# Editing a nanobody against a MalT-like TPR protein

The starting design is a 117-residue nanobody (VHH) that rests its three CDR loops and part of its framework against a helical surface of the target, a MalT-like TPR region domain-containing protein. All structures and binding effects here are computed, not measured.

Target sequence: MVSSGKKLAESARSKRRSGDNPGAVTDYTRAEAAYTLEGDKGGRAYCLRHRGDILRELGQTTEGEIRLREAERLYRQLDDPLGLANTLRCLALMRDDIAATALWLEARLLYQSLGVEAGIAEADCHLVSHSRASE

Starting design: EVQLVESGGGLVQTGGSLRLSCTASGSVFNGNPAGWYRQVPGTQYELVAGILSSGTTVYEDSVKGRFTISRDNAKNTLYLQMNSLKPEDTGMYYCAGVGPGRDFASWGQGTQVTVSS

The two are predicted to dock like this:
């Protein structure tokens, strides 16, 4: 029986919400393969982003970054600013160097263009180098 | 490492205009995201204006319609045209830019803007 990429992605999301991270990664991987066969680059990018984010949370930084970078390339090709901003956020959370600042700046501008207030606030917290200057 | 140098600040009366410039020592503004931040004394930095790789511009609500961000890629320079200035625009203005390959960002040293009543 051929499952749609959407069905597998919904299963993965449900497993993640219930705390089954290994099961979620498995289902996002299967969803990604199904979306690839369907020719759905948006669905593929969605699965890669969520896989990468779960891998980041599990401490598998190298593997997570590989998946997040692939999602980034797809979201840029699709001209999907929300998907791109969310992916850049995930990449930025993996590091605390100059590269993280670059990721936060771009995400900040994308979130502003979309009116996503929570994303704006989070990015600003990471970009402000003197947030404690009032001390 | 890329250096950013802001200039063009100064003292101006309410209703006046200033044009800020930010010149990079490397190819920072050529197609990469960039922006202007400001800090009013005693407050947090806030984004004033930004420009994305697509050319899309964004503005903080209080400056929309009065400020214009632009860049000249041949000169490695980012601009902020500030019109109809108000006392609440007073602050230190910083430019920020994402470097080539999107693997670093830099902040300038800042330029002071003071708007008197």
């Amino acid at each position: 029986m051929v499952s749609s990429g959407k069905k597998l992605a919904e299963s993965a999301r449900s497993k993640r919400r219930s705390g089954d991270n290994p099961g979620a990664v498995t289902d996002y991987t299967r969803a990604e393969a199904a979306y690839t066969l369907e020719g759905d680059k948006g669905g593929r990018a969605y699965c890669l982003r969520h896989r990468g984010d779960i891998l980041r949370e599990l401490g598998q930084t190298t593997e997570g970054e590989i998946r997040l970078r692939e999602a980034e390339r797809l979201y840029r090709q699709l001209d999907d600013p929300l998907g791109l901003a969310n992916t850049l956020r995930c990449l930025a959370l993996m590091r605390d160097d100059i590269a993280a600042t670059a990721l936060w700046l771009e995400a900040r501008l994308l979130y502003q263009s979309l009116g996503v207030e929570a994303g704006i606030a989070e990015a600003d917290c990471h970009l402000v180098s003197h947030s404690r200057a009032s001390e | 490492e890329v250096q950013l140098v802001e200039s063009g600040g100064g003292l101006v009366q309410t209703g006046g205009s200033l044009r800020l410039s930010c010149t990079a020592s490397g190819s920072v503004f050529n197609g990469n995201p960039a922006g202007w931040y400001r800090q009013v004394p005693g407050t947090q930095y806030e984004l004033v204006a930004g420009i994305l790789s697509s050319g899309t511009t964004v503005y903080e609500d209080s400056v929309k319609g009065r400020f214009t961000i632009s860049r000249d890629n041949a000169k490695n320079t980012l601009y902020l045209q500030m019109n109809s200035l108000k006392p609440e625009d007073t602050g230190m203005y910083y430019c920020a830019g994402v470097g080539p390959g999107r693997d670093f960002a830099s902040w300038g040293q800042g330029t002071q803007v003071t708007v008197s009543s």

Numbering runs sequentially along each chain. The binder's CDR3 lies over target Ile98, Thr101 and Ala102, while its CDR1 meets target Glu106 and its CDR2 covers target Leu109, Leu110, Gln112 and Ser113. Framework side chains lean on target Leu105, Arg108, Leu109 and Val128. Each variant is made from the reference, meaning the best design so far, and compared with it.

## 1. Leu52 to Ala

Does Leu52 to Ala improve binding, or is it a liability? It is a predicted liability. In CDR2, Leu52 nestles against target Leu109 and Leu110, whereas the alanine variant has no reliable pose. A methyl group is probably too short to cover this hydrophobic patch.

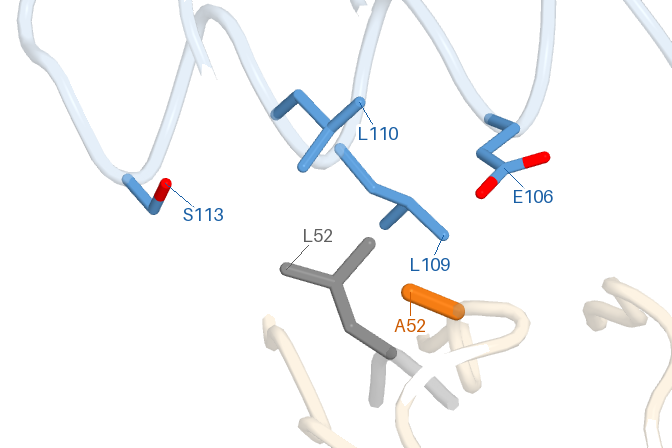
Leu52 to Ala, with the old side chain in gray, the new one in orange, and target Glu106, Leu109, Leu110 and Ser113 in blue. Each close-up shows one of several predicted models, with close polar atoms joined by dashes; the text follows the consensus of the predictions, so the two can differ.

## 2. Val58 to Lys

Would the Val58 to Lys variant bind less well than the reference? Yes, less well, by prediction. Val58 in CDR2 rests on target Gln112 and Ser113; with lysine, the binder's placement is uncertain. A long, charged chain may fit poorly where compact valine sits.

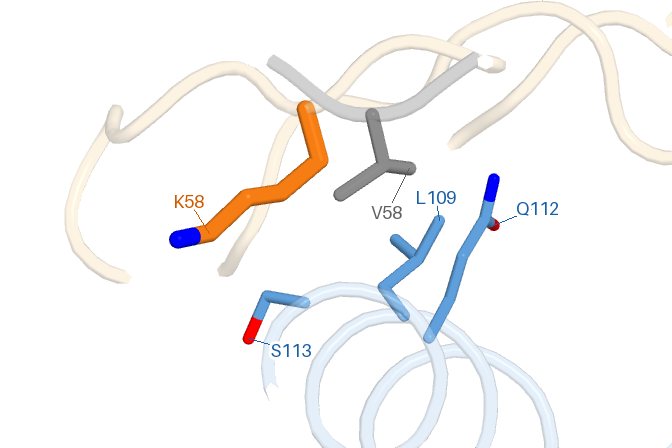
Val58 to Lys, beside target Leu109, Gln112 and Ser113.

## 3. Leu52 to Met

After Leu52 to Met, does the nanobody bind more or less avidly? Less avidly, the modelling suggests. No dependable pose emerges to replace the packing on target Leu109 and Leu110. Methionine is also hydrophobic, so leucine's branched shape may matter too.

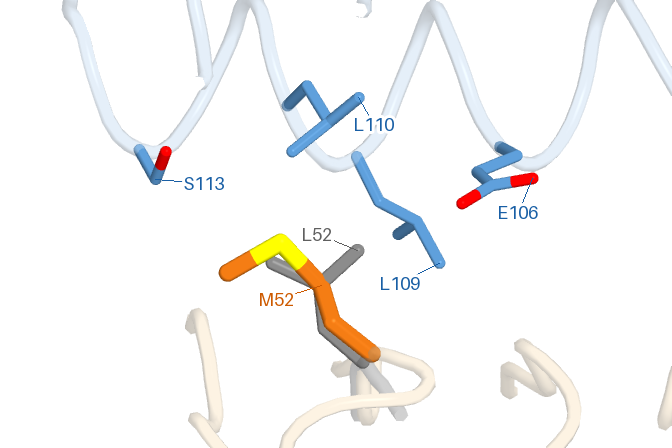
Leu52 to Met, with target Glu106, Leu109, Leu110 and Ser113.

## 4. Val98 to Thr

Is the Val98 to Thr variant worse at binding than the reference? No, it is predicted to be better, and it becomes the reference. Threonine keeps this CDR3 position against target Ala102, with a similar shape but a hydroxyl replacing a methyl. Nearby, binder Arg102 trades its salt bridge with target Glu106 for one with Glu72, meets target Leu103 and approaches the like-charged target Arg69. That rearrangement may account for the gain.

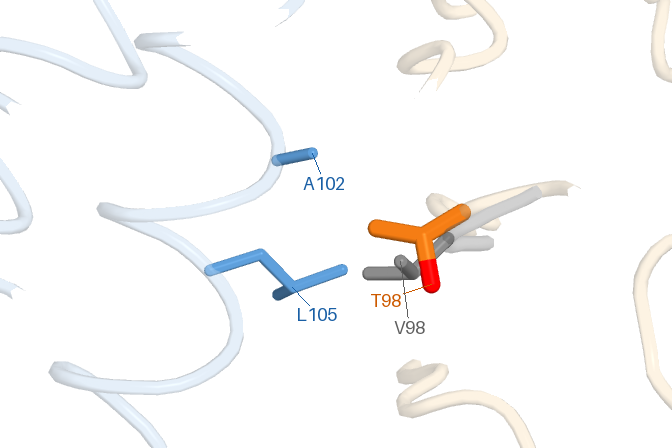
Val98 to Thr, near target Ala102 and Leu105.

## 5. Pro33 to Val

After Pro33 to Val, how well does the nanobody bind? Far less well than before, the prediction says. Pro33 in CDR1 presses against target Glu106, and the valine variant cannot be placed with confidence. Proline's ring may hold the loop in a shape that suits the helix.

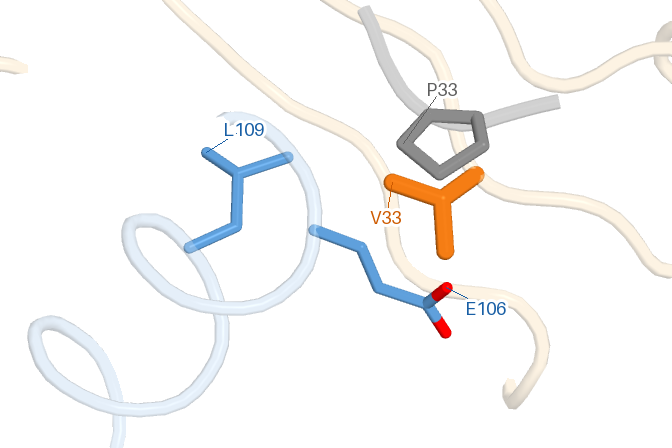
Pro33 to Val, beside target Glu106 and Leu109.

## 6. Tyr59 to His

Does Tyr59 to His improve binding, or is it a liability? Neither; it is computed to be neutral and is not kept. Either ring at this CDR2 position only grazes target Gln112, which may explain the tolerance. Binder Tyr45 gains contact with target Ser131, and binder Glu60 a salt bridge with target Arg108, without evident benefit.

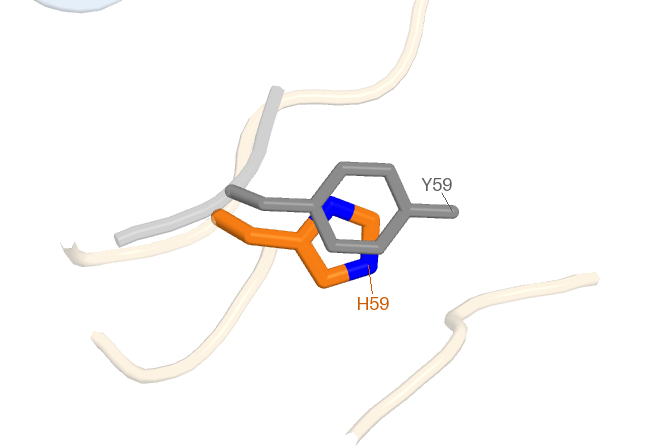
Tyr59 to His, with no target residue close enough to draw.

## 7. Gly97 to Leu

Would the Gly97 to Leu variant bind less well than the reference? Yes, it is expected to bind far less well. Gly97 in CDR3 just brushes target Leu105, and leucine leaves the complex without a convincing pose. There may be no room for the side chain, or the backbone may need glycine's freedom.

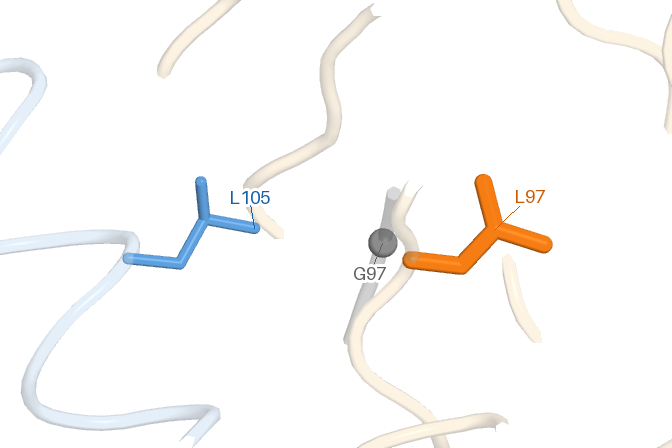
Gly97 to Leu, next to target Leu105.

## 8. Phe104 to Leu

After Phe104 to Leu, does the nanobody bind more or less avidly? Less avidly, as modelled. The Phe104 ring in CDR3 spreads over target Ile98, Thr101 and Ala102, but the leucine variant's position is unresolved. Leucine may fail to reproduce the flat ring's packing while still taking up space.

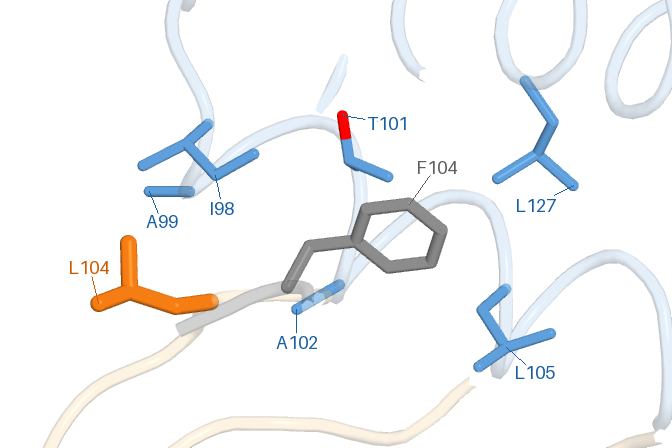
Phe104 to Leu, with target residues including Ile98, Thr101 and Ala102.

## 9. Ala96 to Gly

Is the Ala96 to Gly variant worse at binding than the reference? Yes, it is predicted to be far worse. Ala96, at the base of CDR3, hardly reaches target Leu105, yet glycine yields no trustworthy pose. So slight a contact does not explain the loss; the methyl may support the loop itself.

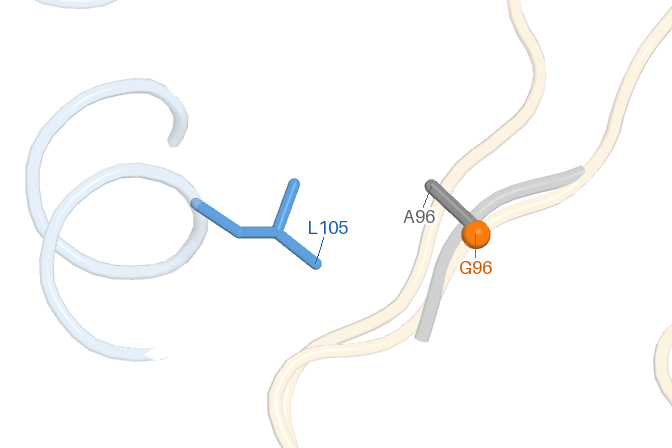
Ala96 to Gly, laid onto the earlier design's pose, near target Leu105.

## 10. Phe104 to Gly

After Phe104 to Gly, how well does the nanobody bind? Better than before, by prediction, so the edit joins Thr98 in the reference. The ring's packing gives way to light contact with target Ile98, Ala99, Thr101 and Ala102, while binder Ala105 gains a backbone hydrogen bond to target Thr101. Glycine may let the loop settle against the helix in a way that neither phenylalanine nor leucine allows.

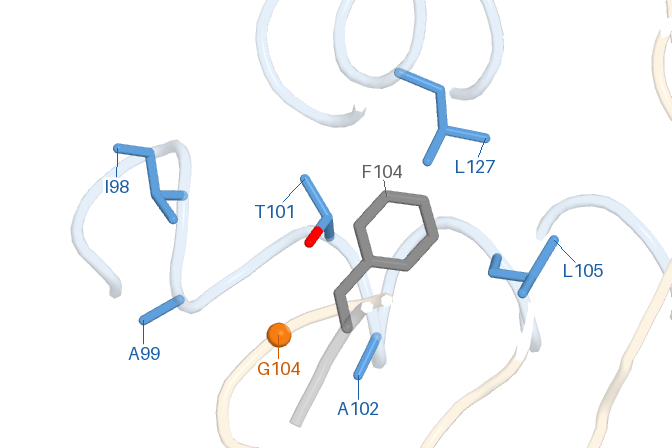
Phe104 to Gly, with target residues including Ile98, Ala99, Thr101 and Ala102.

## 11. Ser53 to Arg

Does Ser53 to Arg improve binding, or is it a liability? Neither; predicted binding is about the same, and serine stays. Ser53 in CDR2 only skims target Glu106, whereas arginine lies against it and forms a salt bridge. Arginine also nears the positive target Arg76, so repulsion may cancel the attraction.

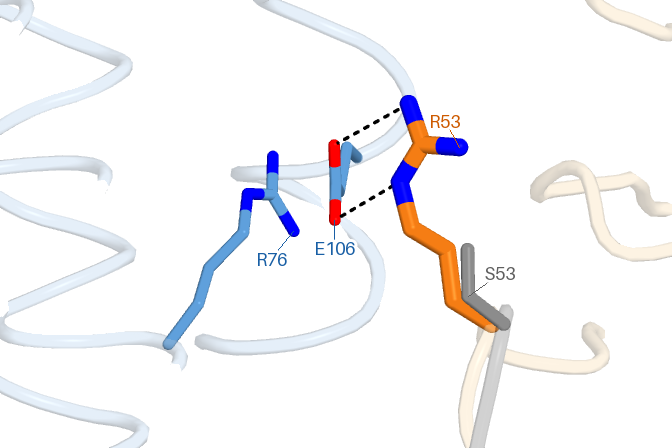
Ser53 to Arg, with target Arg76 and Glu106.

## 12. Leu52 to Ala

Would the Leu52 to Ala variant bind less well than a reference that now carries Thr98 and Gly104? Yes, far less well, as computed. Leu52 still covers target Leu109 and Leu110, and alanine again leaves the pose in doubt. The CDR3 edits apparently cannot substitute for this hydrophobic contact.

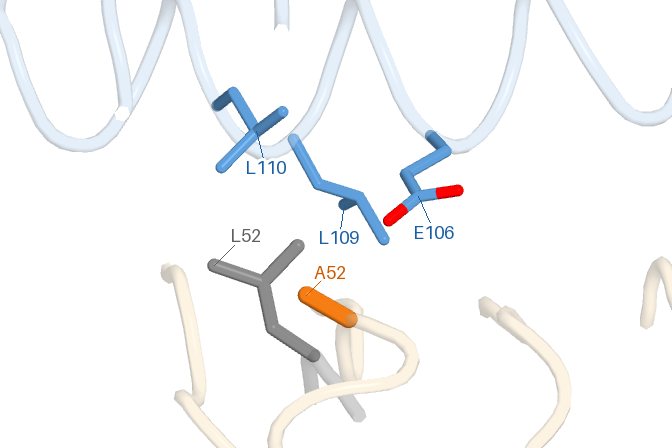
Leu52 to Ala, beside target Glu106, Leu109 and Leu110.

## 13. Pro33 to Val

After Pro33 to Val in the current reference, does the nanobody bind more or less avidly? Far less avidly, the modelling again suggests. Proline still rests on target Glu106, and valine gives no settled arrangement. The two are similar in size, which points to proline's backbone constraint as the useful feature.

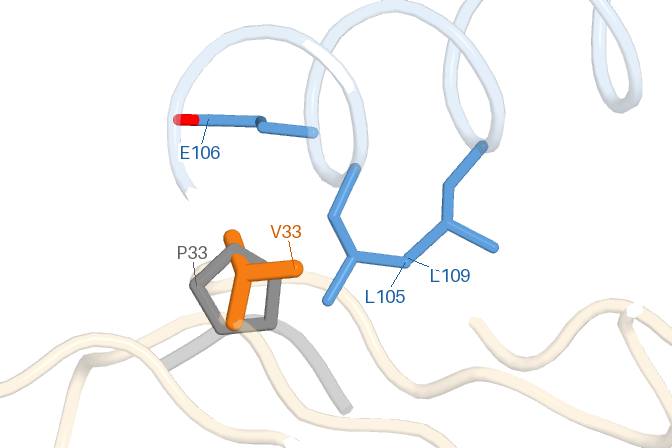
Pro33 to Val, near target Leu105, Glu106 and Leu109.

## 14. Gly50 to Val

Is the Gly50 to Val variant worse at binding than the reference? Yes, its predicted binding is far worse. Gly50 in CDR2 makes only glancing contact with target Leu109, and the valine variant cannot be reliably positioned. A branched side chain may crowd the interface or distort the binder's own strand.

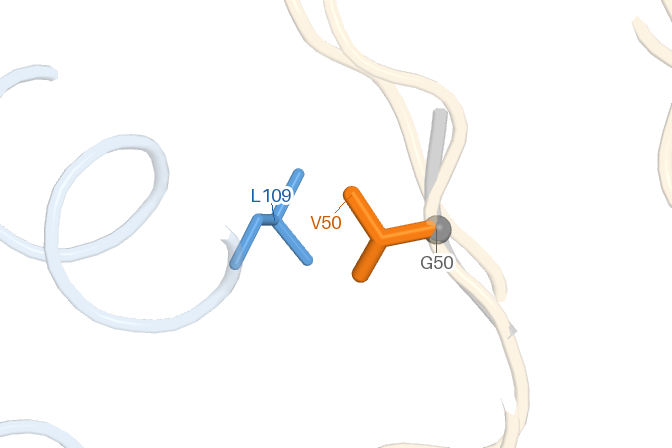
Gly50 to Val, laid onto the earlier design's pose, near target Leu109.

## 15. Ala105 to Leu

After Ala105 to Leu, how well does the nanobody bind? Far better than before, by prediction, and the edit is carried forward. This CDR3 position keeps its packing and backbone hydrogen bond with target Thr101, and now also reaches target Ala102 and the target's own Leu105. Burying more nonpolar surface probably outweighs the lost contact between binder Leu47 and target Leu109.

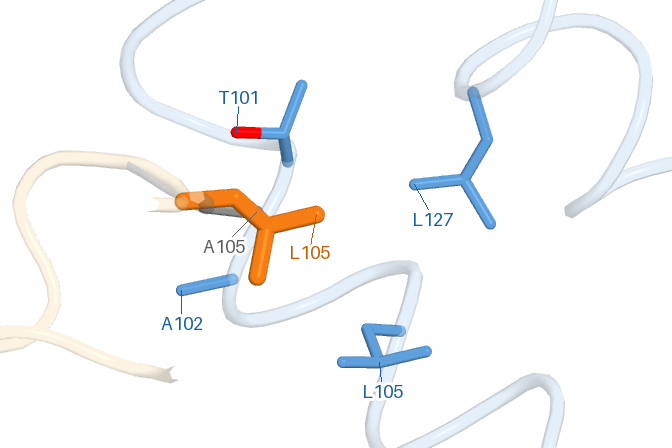
Binder Ala105 to Leu, with target Thr101, Ala102, Leu105 and Leu127.

## 16. Val58 to Phe

Does Val58 to Phe improve binding, or is it a liability? It is modelled as a severe liability. Valine fits against target Gln112 and Ser113, while phenylalanine gives no credible pose. Since lysine also loses here, size looks a likelier problem than charge alone.

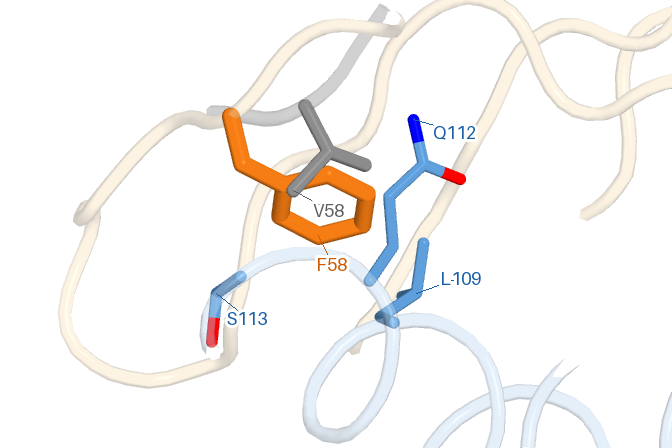
Val58 to Phe, beside target Leu109, Gln112 and Ser113.

## 17. Asp103 to Asn

Would the Asp103 to Asn variant bind less well than the reference? No, it is expected to bind about as well, and the reference stands. In CDR3, the salt bridge to target Arg95 becomes a hydrogen bond, and binder Gly104 gains a backbone-to-backbone hydrogen bond with target Ala99. These may make up for the missing charge.

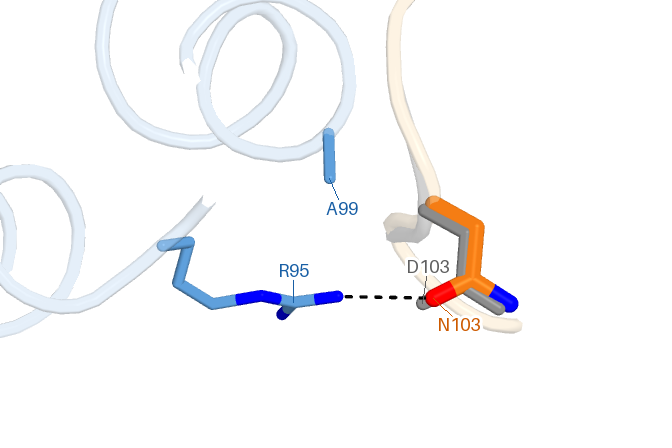
Asp103 to Asn, with target Arg95 and Ala99.

## What does this target want from a binder?

The best design overall combines Val98 to Thr, Phe104 to Gly and Ala105 to Leu. It has a confidently modelled interface and is predicted to bind far better than the start.

Final design: EVQLVESGGGLVQTGGSLRLSCTASGSVFNGNPAGWYRQVPGTQYELVAGILSSGTTVYEDSVKGRFTISRDNAKNTLYLQMNSLKPEDTGMYYCAGTGPGRDGLSWGQGTQVTVSS

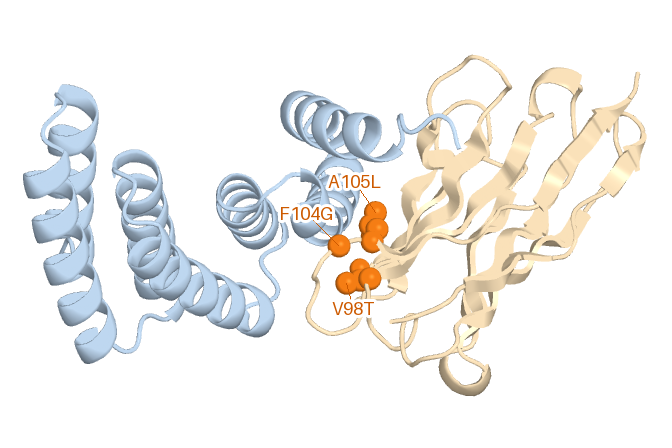
The whole final complex, with the target in pale blue, the binder in pale orange and side chains that differ from the start as orange spheres.

The predictions favor close packing along the target helix from Thr101 to Ser113. In the binder's CDR3, that means threonine at 98, glycine at 104 and a hydrophobic leucine at 105 whose backbone bonds to target Thr101. Elsewhere in the binder they favor rigid Pro33 against target Glu106, branched Leu52 against target Leu109 and Leu110, and compact Val58 against target Gln112 and Ser113.

Binder Arg102 and Asp103 form salt bridges with target Glu72 and Arg95 respectively, though asparagine serves about as well at 103. Histidine at binder position 59 and arginine at 53 are likewise tolerated without gain.

The predictions argue against adding bulk at binder Gly50, Val58 or Gly97, trimming Ala96, replacing Pro33 or Leu52, or putting leucine at 104.